The target is molybdopterin-guanine dinucleotide biosynthesis protein B from Paenibacillus. Its binding site combines helical surfaces with neighbouring loops.

Target sequence: MSEKETPVIAFVGHPDSGKTTLASQVTRYFHNRGLEVLSVVEADAEDDAIREKFAIAGAAEVRFVAGSEGPADGAFDPDRRFDVVVADGMIRSGAPKVFVFRTEEQAALLTDALAPVVAAVTKGSFSKDNDAGLPVYYFHELDDLVDELERRFLRGDSSDIV

Starting 74-residue minibinder: SALERALEEFEFSLEMMLEDIEENPKLSEAQREELRKFLAKQRRVVAEAPNLRERRFAIRLGKAEYRSKLRRAQ

Predicted structure:
């Protein structure tokens, strides 16, 4: 019987989009719901401030993965003690991605190279309407985003027994 | 505690709503001040909620009222 891999949810976007802060807050929401979170940060070097941000948010562990020529598929296989991986950056090409932006220029970075993108997060002055039908959340709607991520990706293909 | 965690989550939402108010070009300064006062009041209501159920209800109500006020201001 094949074993389920630990789900990975990646937060992608321009460095100034607020994606790292958002990823740490999503880590907090998962932790508050009783999940053991591995936080993985794409960075060229370890950063103590970023490590502390995720640790304060309740990550069970924080790991850093050096940037490479594109997504680092298989850069790590988290052990079974974690319920979810929250990735800050595009550390696995097949992972569902939450795209984060705050400006029109940053929004233009949303390309097919990021697929699969399952949601976007932006500031409240932006319209949620878009031609792709992509779910859009505001930064103050993280509880709704987390509910949807948990439903879609953390429950997997298991039957809805309860 | 779950009560403290609910407050922490709301405080992040509050910070984001306050940033949105300051950056929204469609709002007048009078409208921004009204929304700031509203959010300050909602922070107090949430902080003073006596249990988790009432705190979560206050959070949901405050966010819903915020969206309504913002819609009317635009």
């Amino acid at each position: 019987m094949s074993e389920k891999e630990t789900p990975v949810i990646a937060f992608v976007g321009h460095p100034d989009s607020g994606k790292t802060t958002l990823a740490s807050q999503v880590t907090r929401y998962f932790h508050n719901r009783g999940l053991e979170v591995l936080s993985v940060v794409e960075a060229d070097a370890e950063d103590d401030a970023i490590r502390e941000k995720f640790a304060i948010a309740g990550a069970a562990e924080v790991r850093f993965v050096a940037g490479s020529e594109g997504p680092a598929d298989g850069a790590f296989d988290p052990d079974r003690r974690f319920d979810v991986v929250v990735a800050d950056g595009m550390i696995r090409s097949g992972a569902p991605k939450v795209f984060v932006f705050r400006t029109e220029e940053q929004a233009a970075l949303l390309t097919d190279a990021l697929a699969p993108v399952v949601a976007a997060v932006t500031k409240g002055s932006f319209s949620k309407d878009n031609d792709a039908g992509l779910p859009v959340y505001y930064f103050h709607e993280l509880d709704d985003l987390v509910d949807e991520l948990e439903r879609r990706f953390l429950r997997g293909d298991s039957s809805d027994i309860v | 505690s779950a009560l403290e965690r609910a407050l922490e989550e709301f405080e992040f939402s509050l910070e984001m709503m306050l940033e949105d108010i300051e950056e929204n070009p469609k709002l007048s300064e009078a409208q921004r001040e009204e929304l700031r006062k509203f959010l300050a009041k909602q922070r107090r209501v949430v902080a003073e909620a006596p249990n988790l159920r009432e705190r979560r209800f206050a959070i949901r109500l405050g966010k819903a009222e915020y969206r309504s006020k913002l819609r009317r201001a635009q």

The binder's helix 1 lies across the site, from target Arg28 and Asn32, past His140, to Arg102 and Lys123, while helix 3 reaches Asp143. All structures and binding effects here are computed, not measured, and may be mistaken. Each step alters the running best, and its swaps carry forward only if they improve on it.

## Step 1

When R5N, E9I and M16Q are introduced, the predicted complex is much weaker. Asn5 and Gln16 add hydrogen bonds, but Ile9 loses the one to target Asn32. Gln16 also sets a polar amide against target Phe139, which may suit methionine better.

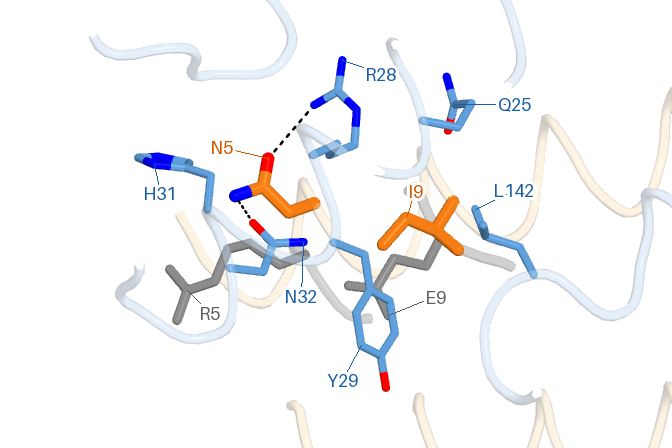
E9I and R5N near target Arg28, Tyr29 and Asn32, with old side chains gray, new ones orange and target residues blue. Only one of the repeated predictions is pictured each time, with dashes for its possible hydrogen bonds; the discussion ignores those that don't recur across predictions.

## Step 2

Our model suggests that F12L, E19Q and K63L greatly hinder recognition. No reliable pose emerges. The swaps remove the ring resting on target Thr21, Gln25 and Leu142, along with the charges paired with target Arg102 and Asp143; any of these could matter.

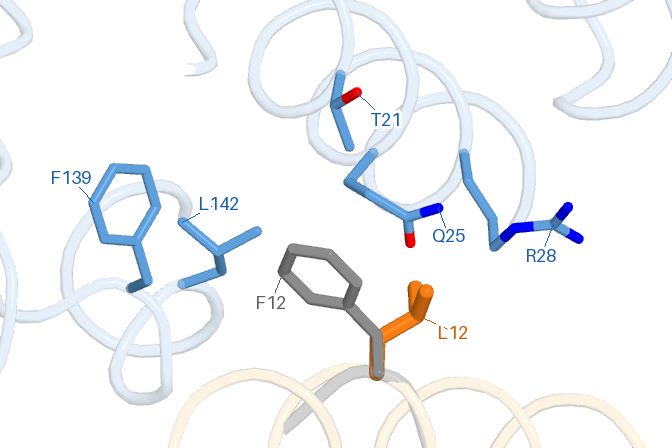
F12L overlaid on the earlier pose, near target Thr21, Gln25 and Leu142.

## Step 3

Against the running best, E8D with M16N likely loses heavily on binding. Asp8 keeps the salt bridge to target Arg28, and Asn16 gains hydrogen bonds. However, binder Phe12 leaves target Thr21 and Leu142, suggesting that the shorter side chains disturb nearby packing.

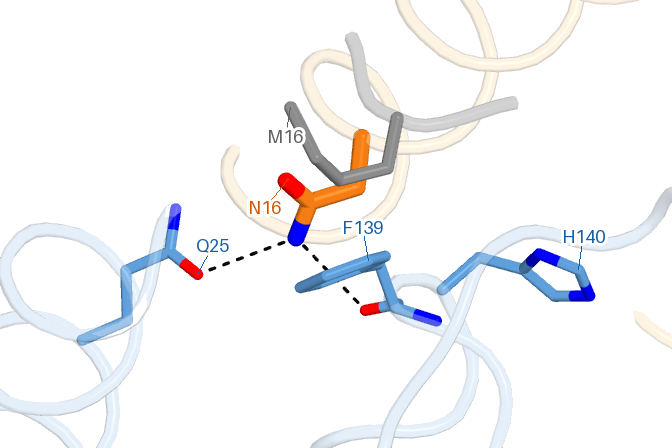
M16N beside target Gln25, Phe139 and His140.

## Step 4

With R5T and E9Y, the modelled complex is weaker. Both positions keep their contacts with target Asn32, and Tyr9 still lies against target Tyr29. Binder Phe12 slips off target Thr21, but the contacts offer no clear explanation.

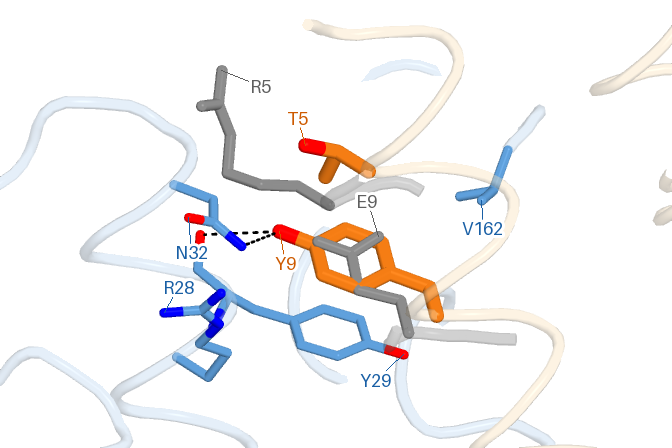
E9Y and R5T near target Arg28, Tyr29 and Asn32.

## Step 5

Our model suggests that F12L with D20Y severely impairs recognition. The binder's placement becomes uncertain. Leucine offers less surface than phenylalanine, while bulky tyrosine replaces an aspartate hydrogen-bonded to the backbone of target Gly124.

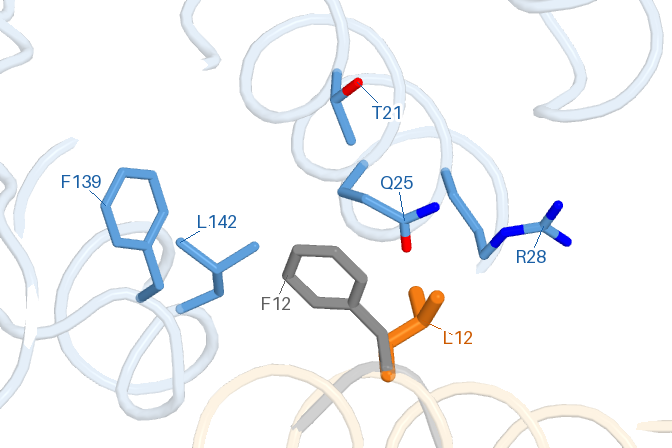
F12L superimposed on the earlier pose, beside target Thr21, Gln25 and Leu142.

## Step 6

F12W, K63F and Y66D likely bind far less well than the running best. No dependable pose results. Tryptophan may crowd the space Phe12 occupies, and Phe63 cannot pair with target Asp143. Binder Tyr66 only grazes target His140 beforehand.

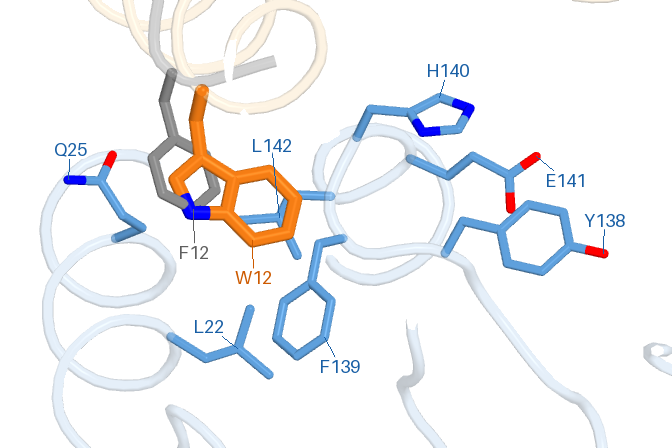
F12W overlaid on the earlier pose, near target Gln25, Phe139 and Leu142.

## Step 7

Introducing S13F, L18E and E23R makes the predicted complex much weaker. Its geometry is unresolved. Phe13 cannot make serine's hydrogen bond to the backbone of target His140, and Arg23 may repel target Arg102 and Lys123. Binder Leu18 has no steady target contact to lose.

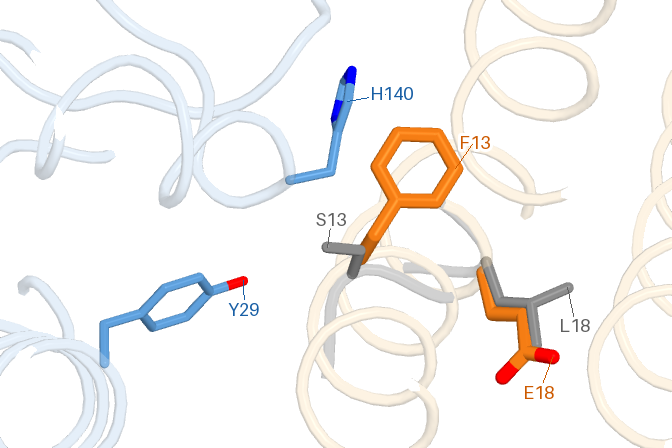
S13F and L18E on the earlier pose, with target Tyr29 and His140.

## Step 8

Our model suggests that E9K, E23Y and Y66V sharply reduce recognition. It cannot place the binder reliably. Lys9 reverses the charge beside target Tyr29 and Asn32, Tyr23 gives up glutamate's salt bridges, and Val66 removes a ring near target His140.

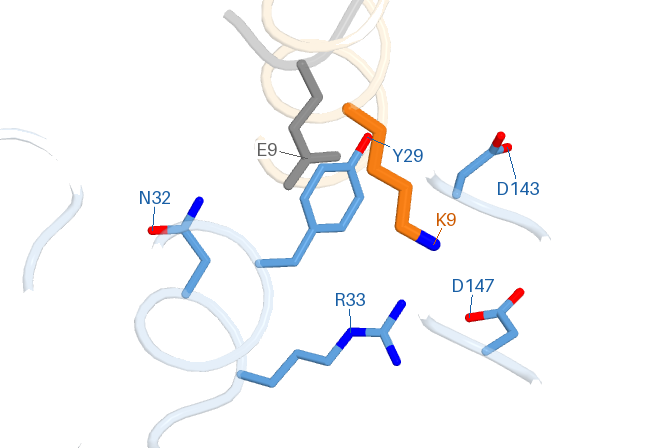
E9K near target Tyr29, Asn32 and Arg33.

## Step 9

Against the running best, E9L with F12N likely loses by a wide margin. No trustworthy pose appears. Leu9 cannot hydrogen-bond to target Asn32, and small, polar Asn12 seems a poor replacement for a ring touching target Leu142.

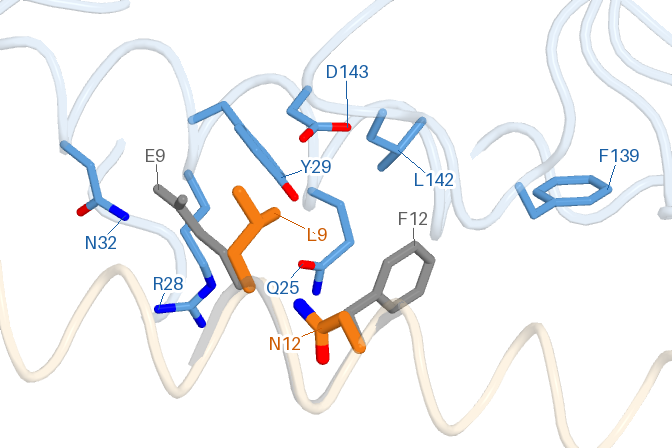
E9L and F12N on the earlier pose, near target Tyr29, Asn32 and Leu142.

## Step 10

When R5T and E23W are introduced, the computed complex is weaker. Thr5 still touches target Asn32, but Trp23 finds no lasting partner. Losing glutamate's salt bridges to target Arg102 and Lys123 is a plausible cause, though Thr5 may contribute.

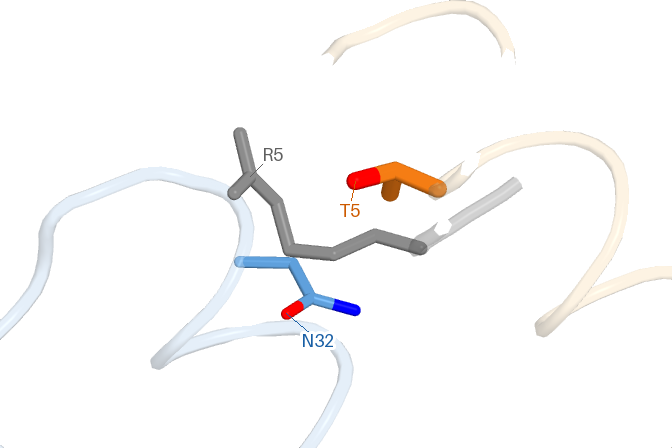
R5T beside target Asn32.

## Step 11

Our model suggests that S13M with R67L enhances recognition, and this becomes the running best. Met13 trades serine's hydrogen bond for packing against target His140 and Asp143. Leu67, in helix 3, meets target Tyr138, whereas arginine only skimmed target Glu141.

Binder Lys63 loses its hydrogen bond to the backbone of target His140 but gains a salt bridge to target Asp144, and binder Leu70 reaches target Gly124. Added nonpolar contact may explain the gain, although neither swap is tested alone.

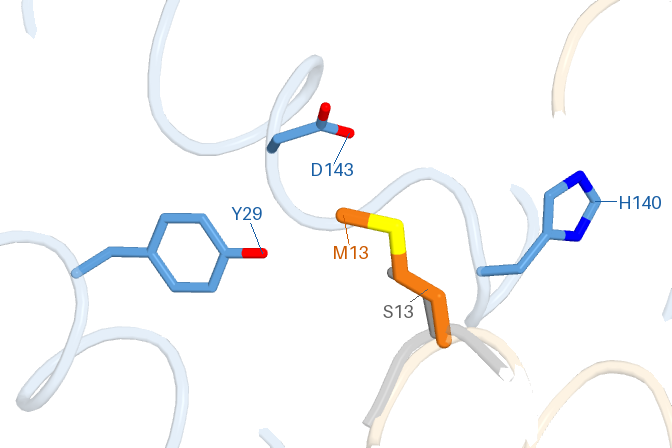
S13M near target Tyr29, His140 and Asp143.

## Step 12

Against the running best, E23K with Q74R likely loses badly on binding. The pose is undetermined. Lys23 brings positive charge toward target Arg102 and Lys123, probably turning attraction into repulsion. Arg74 replaces a terminal glutamine hydrogen-bonded to the backbone of target Gly124.

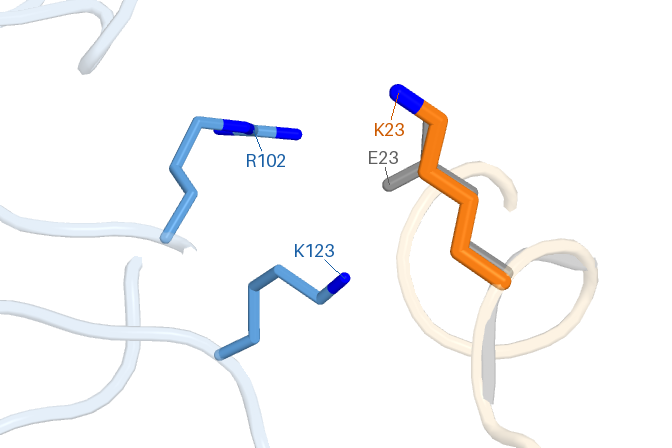
E23K overlaid on the earlier pose, beside target Arg102 and Lys123.

## Step 13

With R5M, E23T and L70Q, the predicted complex is far weaker. No convincing arrangement emerges. Thr23 lacks glutamate's reach and charge, while the other swaps alter side chains touching target Asn32 and Gly124, so the cause remains ambiguous.

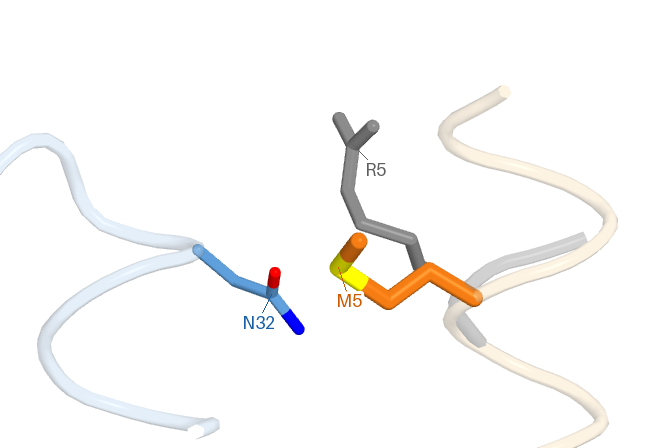
R5M superimposed on the earlier pose, next to target Asn32.

## Step 14

Our model suggests that E8T, F12Y and D20Q strongly hinder recognition. The binder has no settled position. Thr8 forfeits the salt bridge to target Arg28, Tyr12 adds a hydroxyl near target Leu142, and Gln20 removes a negative charge beside target Lys123.

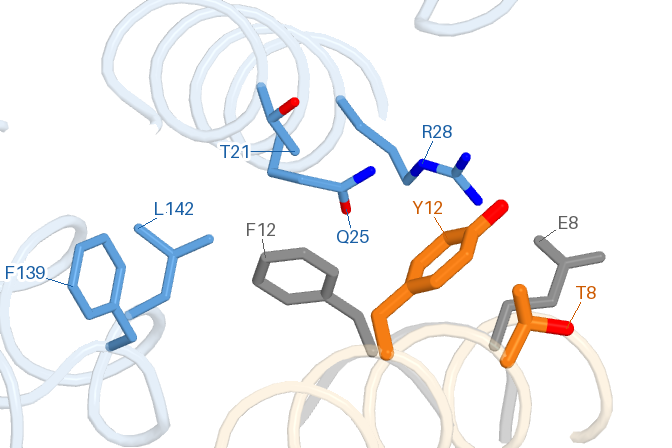
F12Y and E8T on the earlier pose, near target Gln25, Arg28 and Leu142.

## Step 15

E8N with E23Y likely falls far behind the running best on binding. The docking is unreliable. Both swaps neutralize glutamates, at opposite ends of helix 1, suggesting that pairing with target Arg28, Arg102 and Lys123 helps hold the helix in place.

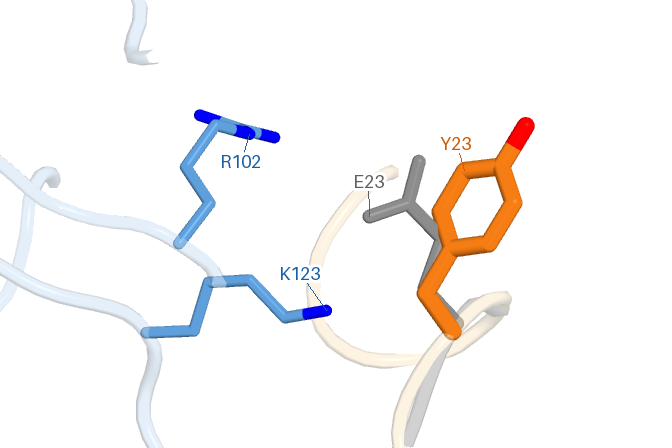
E23Y overlaid on the earlier pose, beside target Arg102 and Lys123.

## Step 16

When A2R, R5H and Q42W are introduced, the predicted complex is tighter, and these swaps join the running best. His5 touches target Asn32 as arginine did, while Arg2 and Trp42, the latter in helix 2, make no steady target contact. Binder Met13, Leu67 and Leu70 actually lose contact with target Asp143, Tyr138 and Gly124, respectively. The contacts do not explain this gain.

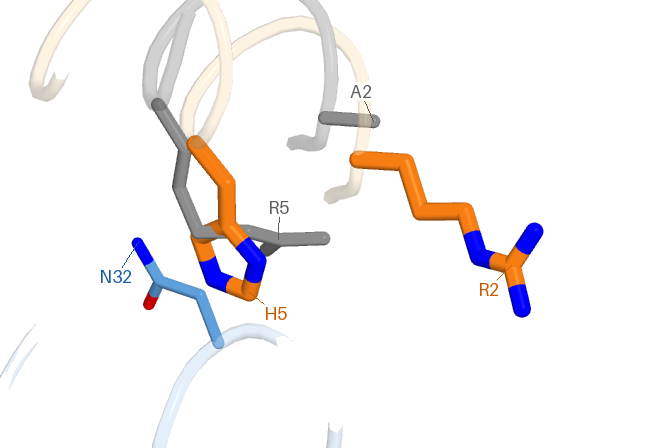
R5H and A2R, with target Asn32.

## Step 17

Our model suggests that H5Q with E9W greatly hinders recognition. The binder shifts: Gln5 moves to target Ile56, and Trp9 settles against target Thr21, Gln25 and Leu142, where binder Phe12 originally sat. Phe12 is displaced, and binder Glu8 exchanges target Arg28 for Lys53. The new ring may compete for Phe12's place.

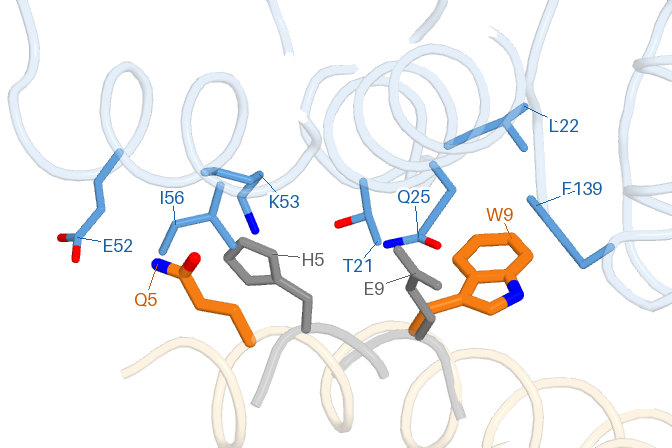
E9W and H5Q near target Thr21, Gln25 and Ile56, with the old binder laid onto the new pose.

## Step 18

Against the running best, E19G, K63R and Y66E likely lose heavily on binding. No firm pose is found. Gly19 removes the salt bridge to target Arg102 and may loosen helix 1. Arg63 keeps its charge but changes shape, while Glu66 replaces a ring against target His140 with an acid near an already acidic patch.

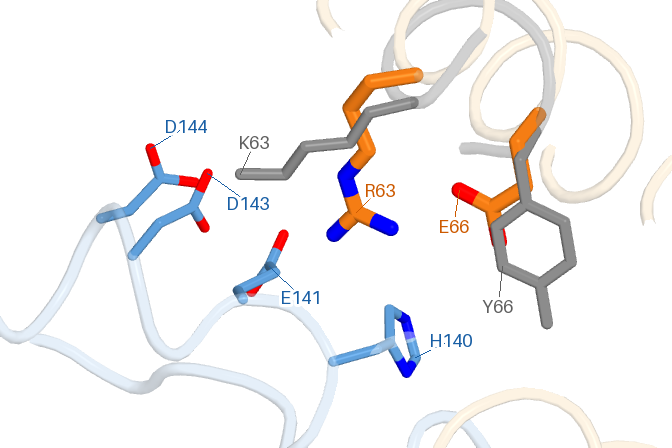
K63R and Y66E on the earlier pose, near target His140, Glu141, Asp143 and Asp144.

## What the predictions favor

The best design comes from step 16 and carries A2R, R5H, S13M, Q42W and R67L. It is predicted to bind far better than the start, with a confidently modelled interface.

Final sequence: SRLEHALEEFEFMLEMMLEDIEENPKLSEAQREELRKFLAKWRRVVAEAPNLRERRFAIRLGKAEYLSKLRRAQ

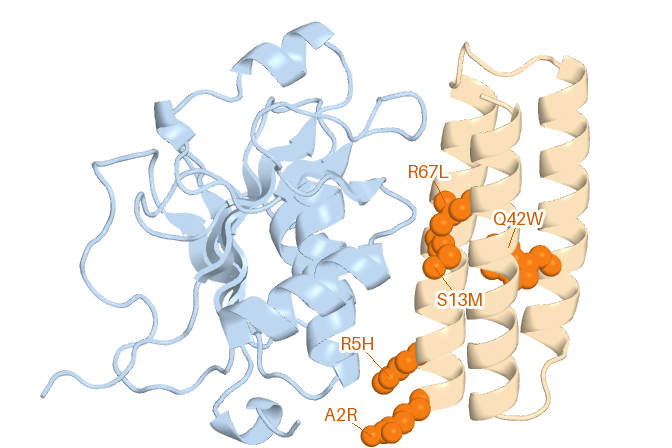
The final complex, with the target pale blue, the binder pale orange and side chains that differ from the start as orange spheres.

The predictions favor a nonpolar centre on helix 1: binder Phe12 against target Gln25 and Leu142, with Met13, Met16 and Met17 around target His140. Acids flank it, with binder Glu8, Glu19 and Glu23 pairing with target Arg28, Arg102 and Lys123, and binder Glu9 and Asp20 hydrogen-bonding to target Asn32 and the Gly124 backbone. Binder His5 also touches that asparagine. From helix 3, Lys63 supplies positive charge to target Asp143 and Asp144, and Tyr66 rests against target His140.

Because swaps always come in groups, individual preferences remain inferences. The predictions argue against replacing binder Phe12, putting an amide at position 16, or removing the acids, especially Glu9 and Glu23. Extra hydrogen bonds alone do not ensure better predicted binding.